A protein surface made of short helices and loops, with small or nonpolar side chains set among polar and charged ones, poses a chemical problem: a binder must cover the nonpolar parts closely without stranding the polar groups beside them. Here that surface belongs to a carrier domain-containing protein from Rosistilla, and the binder is a 123-residue nanobody. All structures and effects of sequence changes are inferred from computational predictions, not measured.

Target sequence: MTSKTRPEILSELQEILSDFQGQTYDAPIDEQTMFFQDLGFASIDAVVLGETLEEHFQTKLDFNPFLSELAAKQVKDLQVGELVDFLHRSL

Starting nanobody: QVQLQESGGGLVQAGGSLRLSCAASGRTSFIISMGWFRQAPGKEREFVTAISRSGSSTNYADSVKGRFTISRDNAKNTAYLQMNSLKPEDTAVYYCAGGPLFLIVSERDVAYWGQGTQVTVSS

Here is the predicted structure of the unmutated complex.
């Protein structure tokens, strides 16, 4: 049984993002925030974030099915809430 | 670590054909779309083609449409570029590219680059 709720996961993700790779963000990060459009991610940043999340939660995360599902919808960006949902069902 | 290794480059006469391969190895979980870019001497690297993970969506630069075909074999984590009707203008270093989203359209979509393979088309 997982011990983490969606609000707890969002809070931890917000903390990780607040100083991600030396960047700071002026606007609040919420579930509607888009990684590429709003936070200025390039594709390599998504990879680094994925690795950072595995270290933070001390577990392997199966990102390929998650990314493949988004790709099937032809989504060109990633929303914070979608990542929170993935983490919630994976942890 | 992830590695993208191109092969199949070389010298060919105009009108000829070459087939490039790009094998991905290591942790490939973030490689959803694969594609090819090229860089001629003194020019910026330019998009050539990309393919989605399923292969159902492809994109081609106008300069190669009808002559180049991208395909992939997901069991081998390998993308292929069939280059037909080659022109001297196709002379470049060809780079394999991989990225985590639906379909690569620009360098910002690329998370992993190969080291490149030279294609030279003589007139």
């Amino acid at each position: 049984m997982t011990s983490k709720t969606r609000p707890e996961i969002l809070s931890e993700l917000q903390e990780i993002l607040s100083d991600f790779q030396g960047q700071t963000y002026d606007a609040p990060i919420d579930e509607q925030t888009m990684f590429f459009q709003d936070l200025g991610f390039a594709s390599i940043d998504a990879v680094v974030l994925g690795e950072t999340l595995e270290e933070h939660f001390q577990t392997k995360l199966d990102f390929n099915p998650f990314l493949s599902e988004l790709a099937a919808k032809q989504v060109k960006d990633l929303q914070v809430g979608e990542l929170v949902d993935f983490l919630h069902r994976s942890l | 670590q992830v590695q993208l290794q191109e092969s199949g480059g070389g010298l060919v006469q105009a009108g000829g054909s070459l087939r490039l391969s790009c094998a991905a190895s290591g942790r490939t979980s973030f490689i959803i779309s694969m594609g090819w870019f090229r860089q001629a001497p003194g020019k910026e690297r330019e998009f050539v083609t990309a393919i989605s993970r399923s292969g159902s969506s492809t994109n081609y630069a106008d300069s190669v449409k009808g002559r180049f075909t991208i395909s992939r074999d997901n069991a081998k984590n390998t993308a292929y570029l069939q280059m037909n009707s080659l022109k001297p203008e196709d002379t470049a270093v060809y780079y394999c590219a991989g990225g985590p989203l639906f379909l690569i359209v620009s360098e910002r979509d690329v998370a992993y680059w190969g080291q490149g393979t030279q294609v030279t088309v003589s007139s």

Numbering is sequential along each chain rather than by an antibody scheme. Swaps always refer to the nanobody, and each mutant is compared with the parent, the best design up to that point.

In the starting complex, CDR1 places Phe30 against target Val47, Phe63 and Leu67 and Ile32 against Leu67, while Arg27 forms a salt bridge with target Glu54. In CDR3, Leu101 meets target Phe36, Phe102 meets Ala71 and Gln74, and Tyr112 meets Val47. Nanobody Arg108 and Asp109 hydrogen-bond within the target's Gly40–Ser43 segment.

## Mutant 1

With Phe30→Leu + Ile31→Gln + Tyr112→His, predicted binding is much weaker. No reliable pose emerges, so only the parent's contacts can be read. Ile31 merely grazes target Asn64, but Phe30 and Tyr112 both cover target Val47. Smaller replacements plausibly leave this nonpolar patch underfilled.

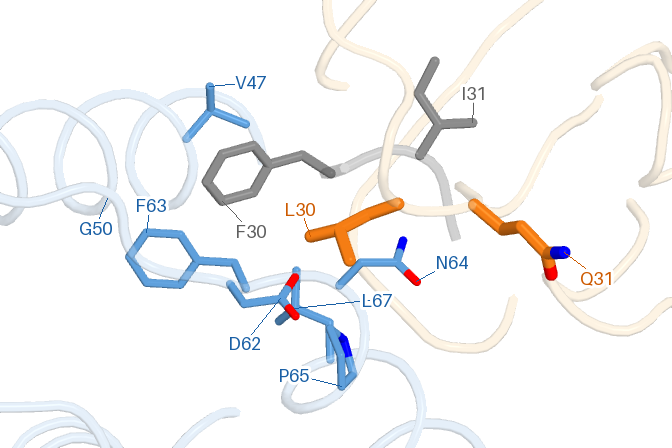
Phe30→Leu + Ile31→Gln, overlaid on the parent's pose near target Val47, Phe63, Asn64 and Leu67, with old side chains gray, new ones orange and target residues blue. Here and below, any dashes link polar atoms that lie close in one sampled model; the discussion ignores those that don't recur across predictions.

## Mutant 2

Phe102→Tyr + Asp109→Ile + Tyr112→Ala gives far lower predicted affinity, and the binding mode becomes uncertain. Alanine lacks the ring that reaches target Val47. Asp109 bonds to target Ser43 through its backbone, which a branched isoleucine could reposition. The added hydroxyl at 102 is the mildest change, though the three cannot be separated.

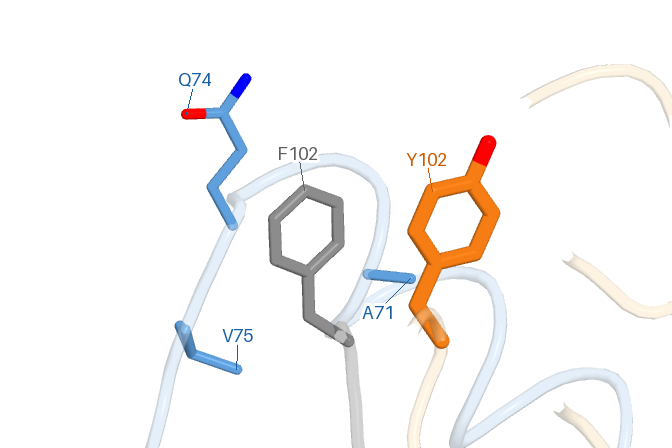
Phe102→Tyr beside target Ala71, Gln74 and Val75.

## Mutant 3

Arg53→Trp + Phe102→Tyr + Val105→Tyr leaves predicted affinity about unchanged. In CDR2, Trp53 rests on target Ser68, which arginine only brushed, and Ile32 gains contact with target Asn64 and Ser68. Tyr102 keeps phenylalanine's partners, while Tyr105 just reaches target Lys76. The extra contact brings no net benefit, and the parent stays.

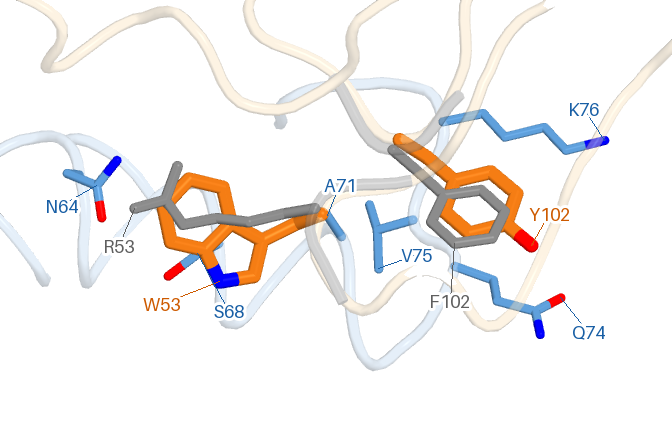
Phe102→Tyr + Arg53→Trp near target Asn64, Ser68, Ala71 and Gln74.

## Mutant 4

Ile32→Met + Arg108→Leu is predicted to destabilize the complex severely, leaving no dependable pose. In the parent, Arg108 hydrogen-bonds to the backbone of target Gly40 and Phe41 and lies against Ala42. Leucine's side chain cannot donate these bonds, a likely cost. Methionine also puts a longer, more flexible chain against target Leu67.

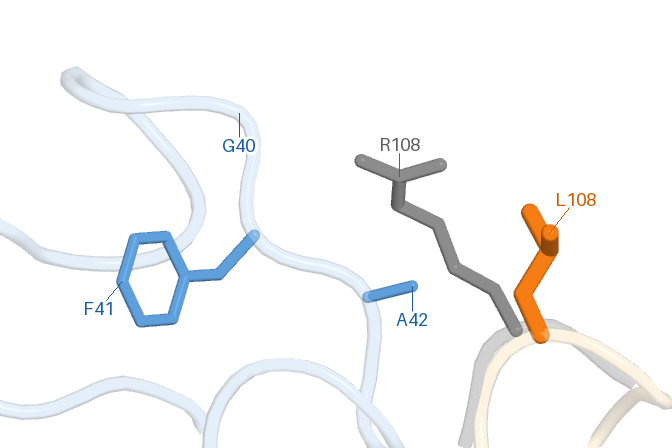
Arg108→Leu beside target Gly40, Phe41 and Ala42.

## Mutant 5

For Ser52→Glu + Phe102→Tyr, predicted binding is stronger. Tyr102 retains target Ala71 and Gln74 and adds Lys76, while Ala111 gains target Ile44. Position 52 has no persistent contact before or after. A hydroxyl-bearing ring suits this partly polar loop, but mutant 3 carried it without net gain, so tyrosine cannot take sole credit. This mutant becomes the parent.

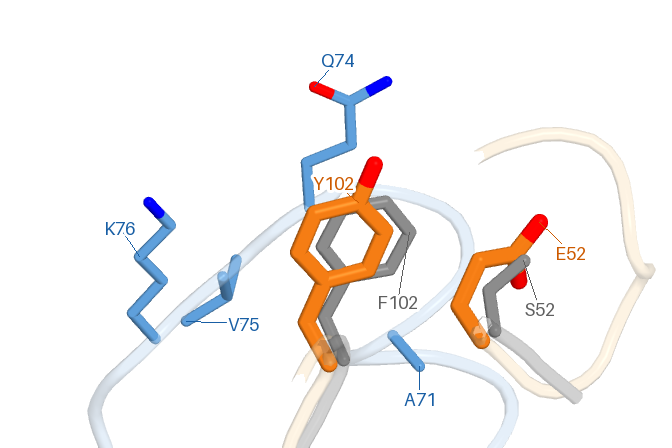
Phe102→Tyr + Ser52→Glu, with target Ala71, Gln74, Val75 and Lys76.

## Mutant 6

Arg53→Leu + Gly55→Arg raises predicted affinity. Leu53 gives up the hydrogen bonds that Arg53 makes to target Asn64 and Ser68 in this parent, while Arg55 reaches target Ala72, which glycine did not. Phe30 trades target Leu67 for Gly50, Leu101 gains Lys76, and Tyr102 gains Val75. The broader packing may outweigh hydrogen bonds that water could equally supply. Both swaps are carried forward.

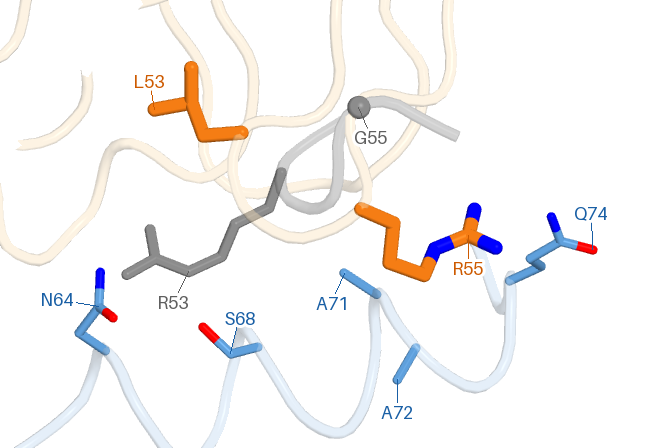
Arg53→Leu + Gly55→Arg near target Asn64, Ser68 and Ala72.

## Mutant 7

Tyr102→Leu + Tyr112→Leu makes predicted binding far weaker, with no well-defined complex. The parent's rings cover target Ala71 and Gln74–Lys76 at one position and Val47 at the other. Leucine is nonpolar but shorter and not flat, suggesting that shape matters at one or both sites.

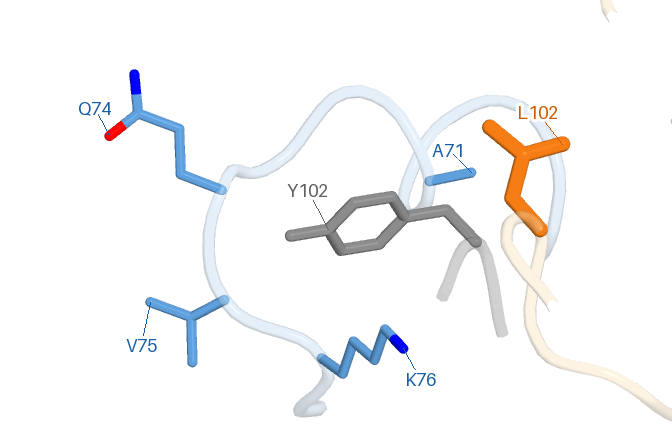
Tyr102→Leu beside target Ala71, Gln74, Val75 and Lys76.

## Mutant 8

Ile32→Val + Ser56→Gly + Ile104→Leu is predicted to stabilize the complex. Val32 keeps target Leu67 and Ser68 and adds Ala71, and Ser29 gains a backbone-to-backbone hydrogen bond with target Asn64. Positions 56 and 104 remain without lasting contacts. The smaller valine may let CDR1 settle closer to the helix, although the swaps are not tested singly.

The gain comes despite losses in CDR3: Leu101 leaves target Lys76, Tyr102 leaves Val75, and a salt bridge from Asp109 to Lys76 disappears. This mutant is the new parent.

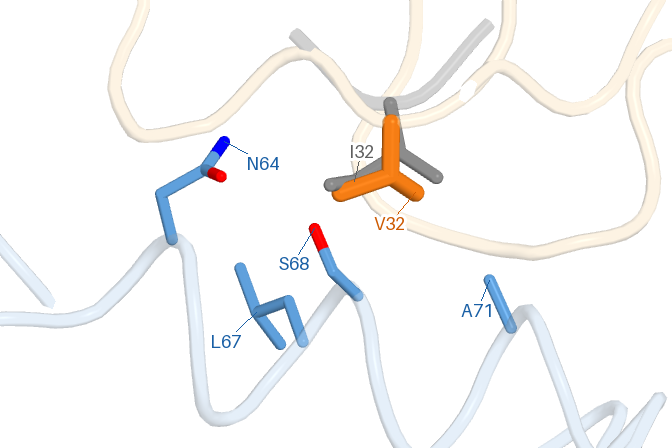
Ile32→Val near target Asn64, Leu67, Ser68 and Ala71.

## Mutant 9

After Arg55→Val + Tyr102→Phe + Leu103→Ser, predicted affinity is essentially the same. Val55 still meets target Ala72, and Phe102 keeps all of tyrosine's partners. Ser103 skims target Lys76, and Ser29 loses its newly gained bond. Neither the charge at 55 nor the hydroxyl at 102 appears essential. The parent is retained.

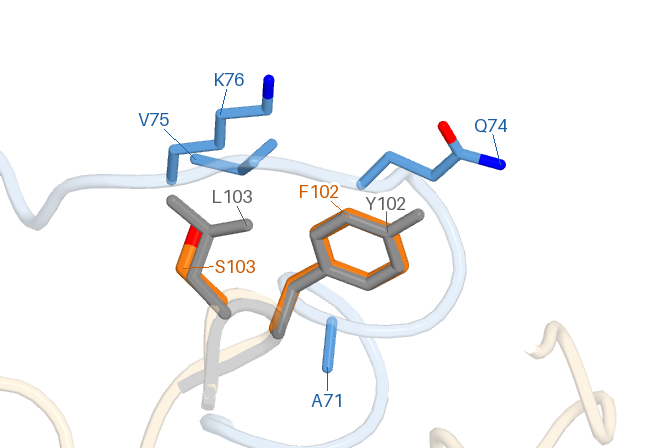
Tyr102→Phe + Leu103→Ser beside target Ala71, Gln74 and Lys76.

## Mutant 10

Arg27→Gln + Ala111→Thr + Tyr112→Met sharply lowers predicted affinity, and the nanobody cannot be placed reliably. Neutral glutamine cannot form the salt bridge to target Glu54. Threonine adds a branch where alanine fits against target Ser43 and Ile44, and methionine replaces the ring on Val47. Any of these could contribute.

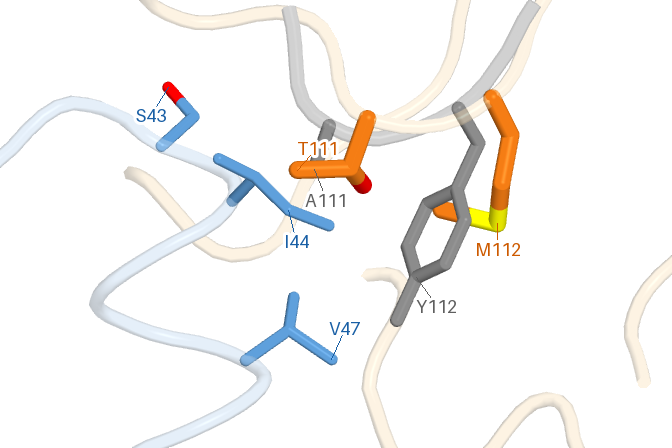
Ala111→Thr + Tyr112→Met near target Ser43, Ile44 and Val47.

## Mutant 11

With Arg55→Gln + Leu103→Pro + Tyr112→Arg, predicted binding is weaker. Pro103 gains contact with target Gln74 and Lys76, including a backbone hydrogen bond to the latter. Leu101 and Asp109 regain Lys76 as Tyr102 loses it. However, Gln55 only grazes target Ala72, and Arg112 leaves Val47 for a faint contact with Ile44. The gains around Lys76 apparently do not repay the lost nonpolar packing.

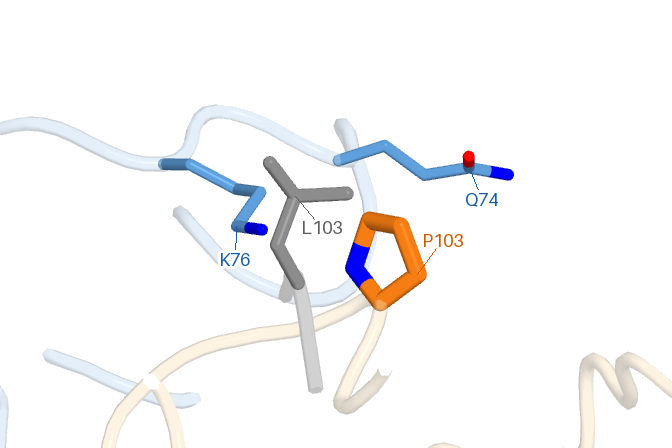
Leu103→Pro beside target Gln74 and Lys76.

## Mutant 12

Phe30→Ile + Glu52→Tyr is predicted to destabilize the complex greatly, and no trustworthy pose results. Phe30 lies over target Val47, Gly50 and Phe63, where glycine's lack of a side chain leaves room for a flat ring. Branched isoleucine may fit poorly there. Glu52 touches target Ala71 in this parent, so tyrosine could also crowd that spot.

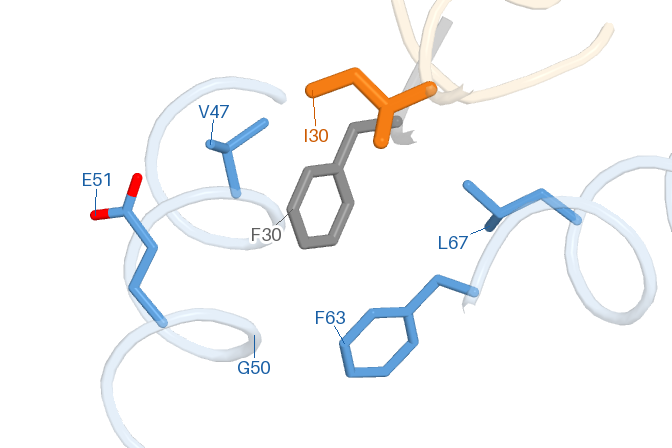
Phe30→Ile near target Val47, Gly50 and Phe63.

## Mutant 13

For Thr28→Phe + Phe30→Lys + Leu101→Trp, predicted affinity is much lower, with the pose unresolved. Thr28 has only a glancing contact with target Asn64. More suspect are lysine, which brings charge to Phe30's nonpolar patch, and tryptophan, which may overfill leucine's space beside target Phe36.

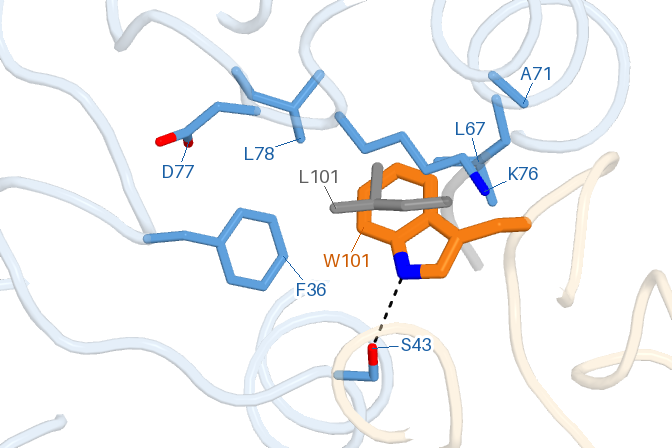
Leu101→Trp among target Phe36, Ser43, Leu67 and Lys76.

## Mutant 14

Phe30→Glu + Tyr102→Ile yields far weaker predicted binding and no convincing docked structure. A carboxylate at 30 would be costly to bury and would sit near target Glu51. Isoleucine at 102, like leucine earlier, offers no ring to span target Ala71, Gln74 and Lys76.

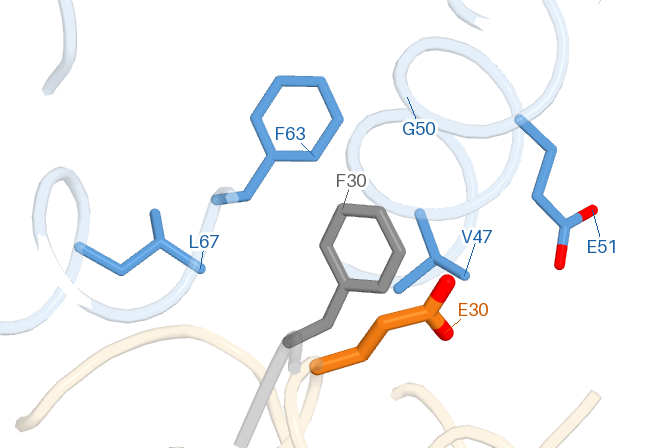
Phe30→Glu near target Val47, Gly50, Glu51 and Phe63.

## Mutant 15

Ile31→Phe + Leu101→Ile + Ala111→Trp greatly reduces predicted affinity, leaving the orientation uncertain. Tryptophan probably cannot fit where alanine meets target Ser43 and Ile44. Isoleucine alters the shape presented to target Phe36, and phenylalanine could disturb Ile31's backbone hydrogen bond to target Asn64.

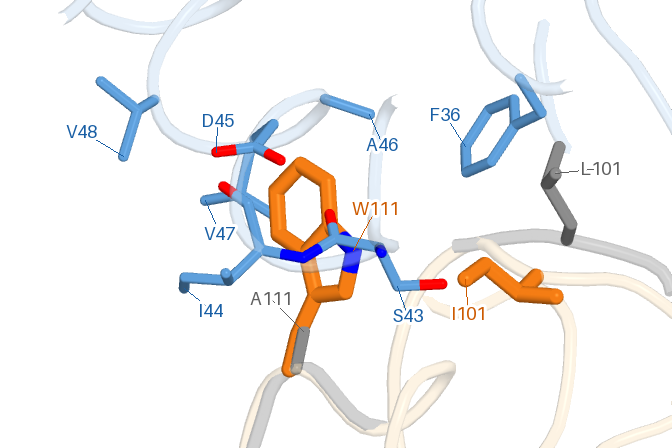
Ala111→Trp + Leu101→Ile, overlaid on the parent's pose near target Phe36, Ser43, Ile44 and Val47.

## Mutant 16

With Thr28→Ser + Val32→Arg, predicted binding falls steeply and no pose is well supported. Serine is a small change at a position that hardly meets the target. The likelier cause is arginine, long and charged, in valine's compact space against target Leu67, Ser68 and Ala71.

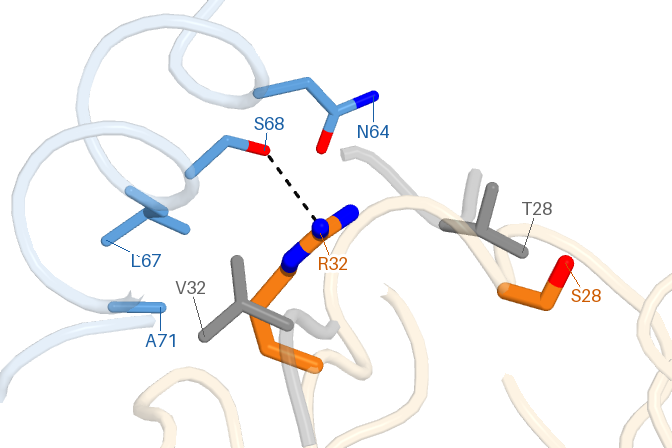
Val32→Arg + Thr28→Ser near target Asn64, Leu67, Ser68 and Ala71.

## Mutant 17

Val32→Gln + Tyr102→Trp is predicted to destabilize the complex markedly. Gln32 keeps target Leu67 and hydrogen-bonds to Ser68 but loses Ala71. Trp102 adds target Val75, and Pro100 gains Val47. Meanwhile, Ser29 and Ile31 lose their backbone hydrogen bonds to target Asn64. The larger side chains may displace CDR1, at a cost the new contacts do not offset.

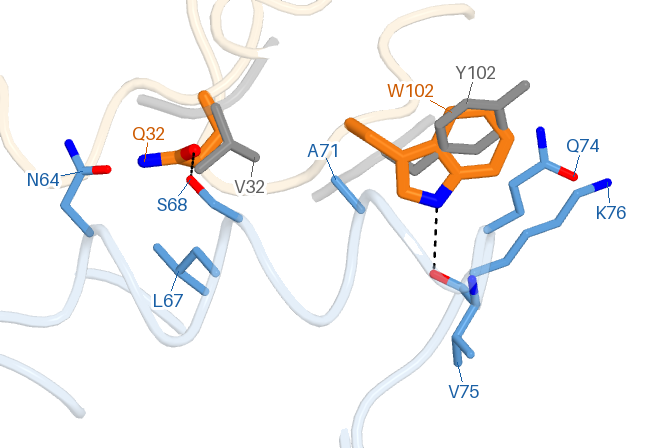
Tyr102→Trp + Val32→Gln near target Asn64, Leu67, Ser68, Ala71 and Val75.

## Final design

Mutant 8 is the best overall, with a confidently modelled interface and far higher predicted affinity than the start. It carries Ile32→Val + Ser52→Glu + Arg53→Leu + Gly55→Arg + Ser56→Gly + Phe102→Tyr + Ile104→Leu.

Final nanobody: QVQLQESGGGLVQAGGSLRLSCAASGRTSFIVSMGWFRQAPGKEREFVTAIELSRGSTNYADSVKGRFTISRDNAKNTAYLQMNSLKPEDTAVYYCAGGPLYLLVSERDVAYWGQGTQVTVSS

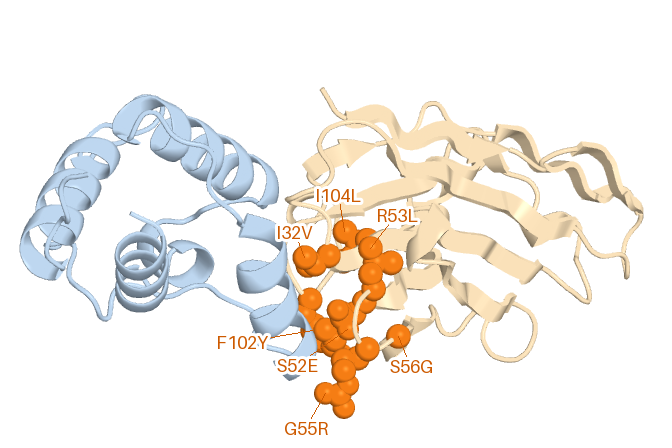
The final complex, with the target pale blue, the nanobody pale orange and side chains that differ from the start as orange spheres.

## What the predictions favor

Every mutant combines swaps, so preferences at single positions remain inferences. The predictions favor aromatic cover of the target's Val47 patch by nanobody Phe30 and Tyr112; every mutant replacing either has weaker predicted binding. They also favor phenylalanine or tyrosine at 102, against target Ala71, Gln74 and Lys76.

Between these rings, the favored residues are compact and nonpolar: valine or isoleucine at 32 against target Leu67, leucine at 101 against Phe36, and alanine at 111 against Ser43 and Ile44. Either arginine or valine at 55 can cover target Ala72.

The polar contacts to preserve run from nanobody Arg27 to target Glu54, from Arg108 and Asp109 to the Gly40–Ser43 segment, and from the CDR1 backbone to Asn64. The predictions disfavor charged or aliphatic residues in place of the rings, longer side chains at 32, bulk at 111, and extra peripheral contacts gained at the expense of these anchors.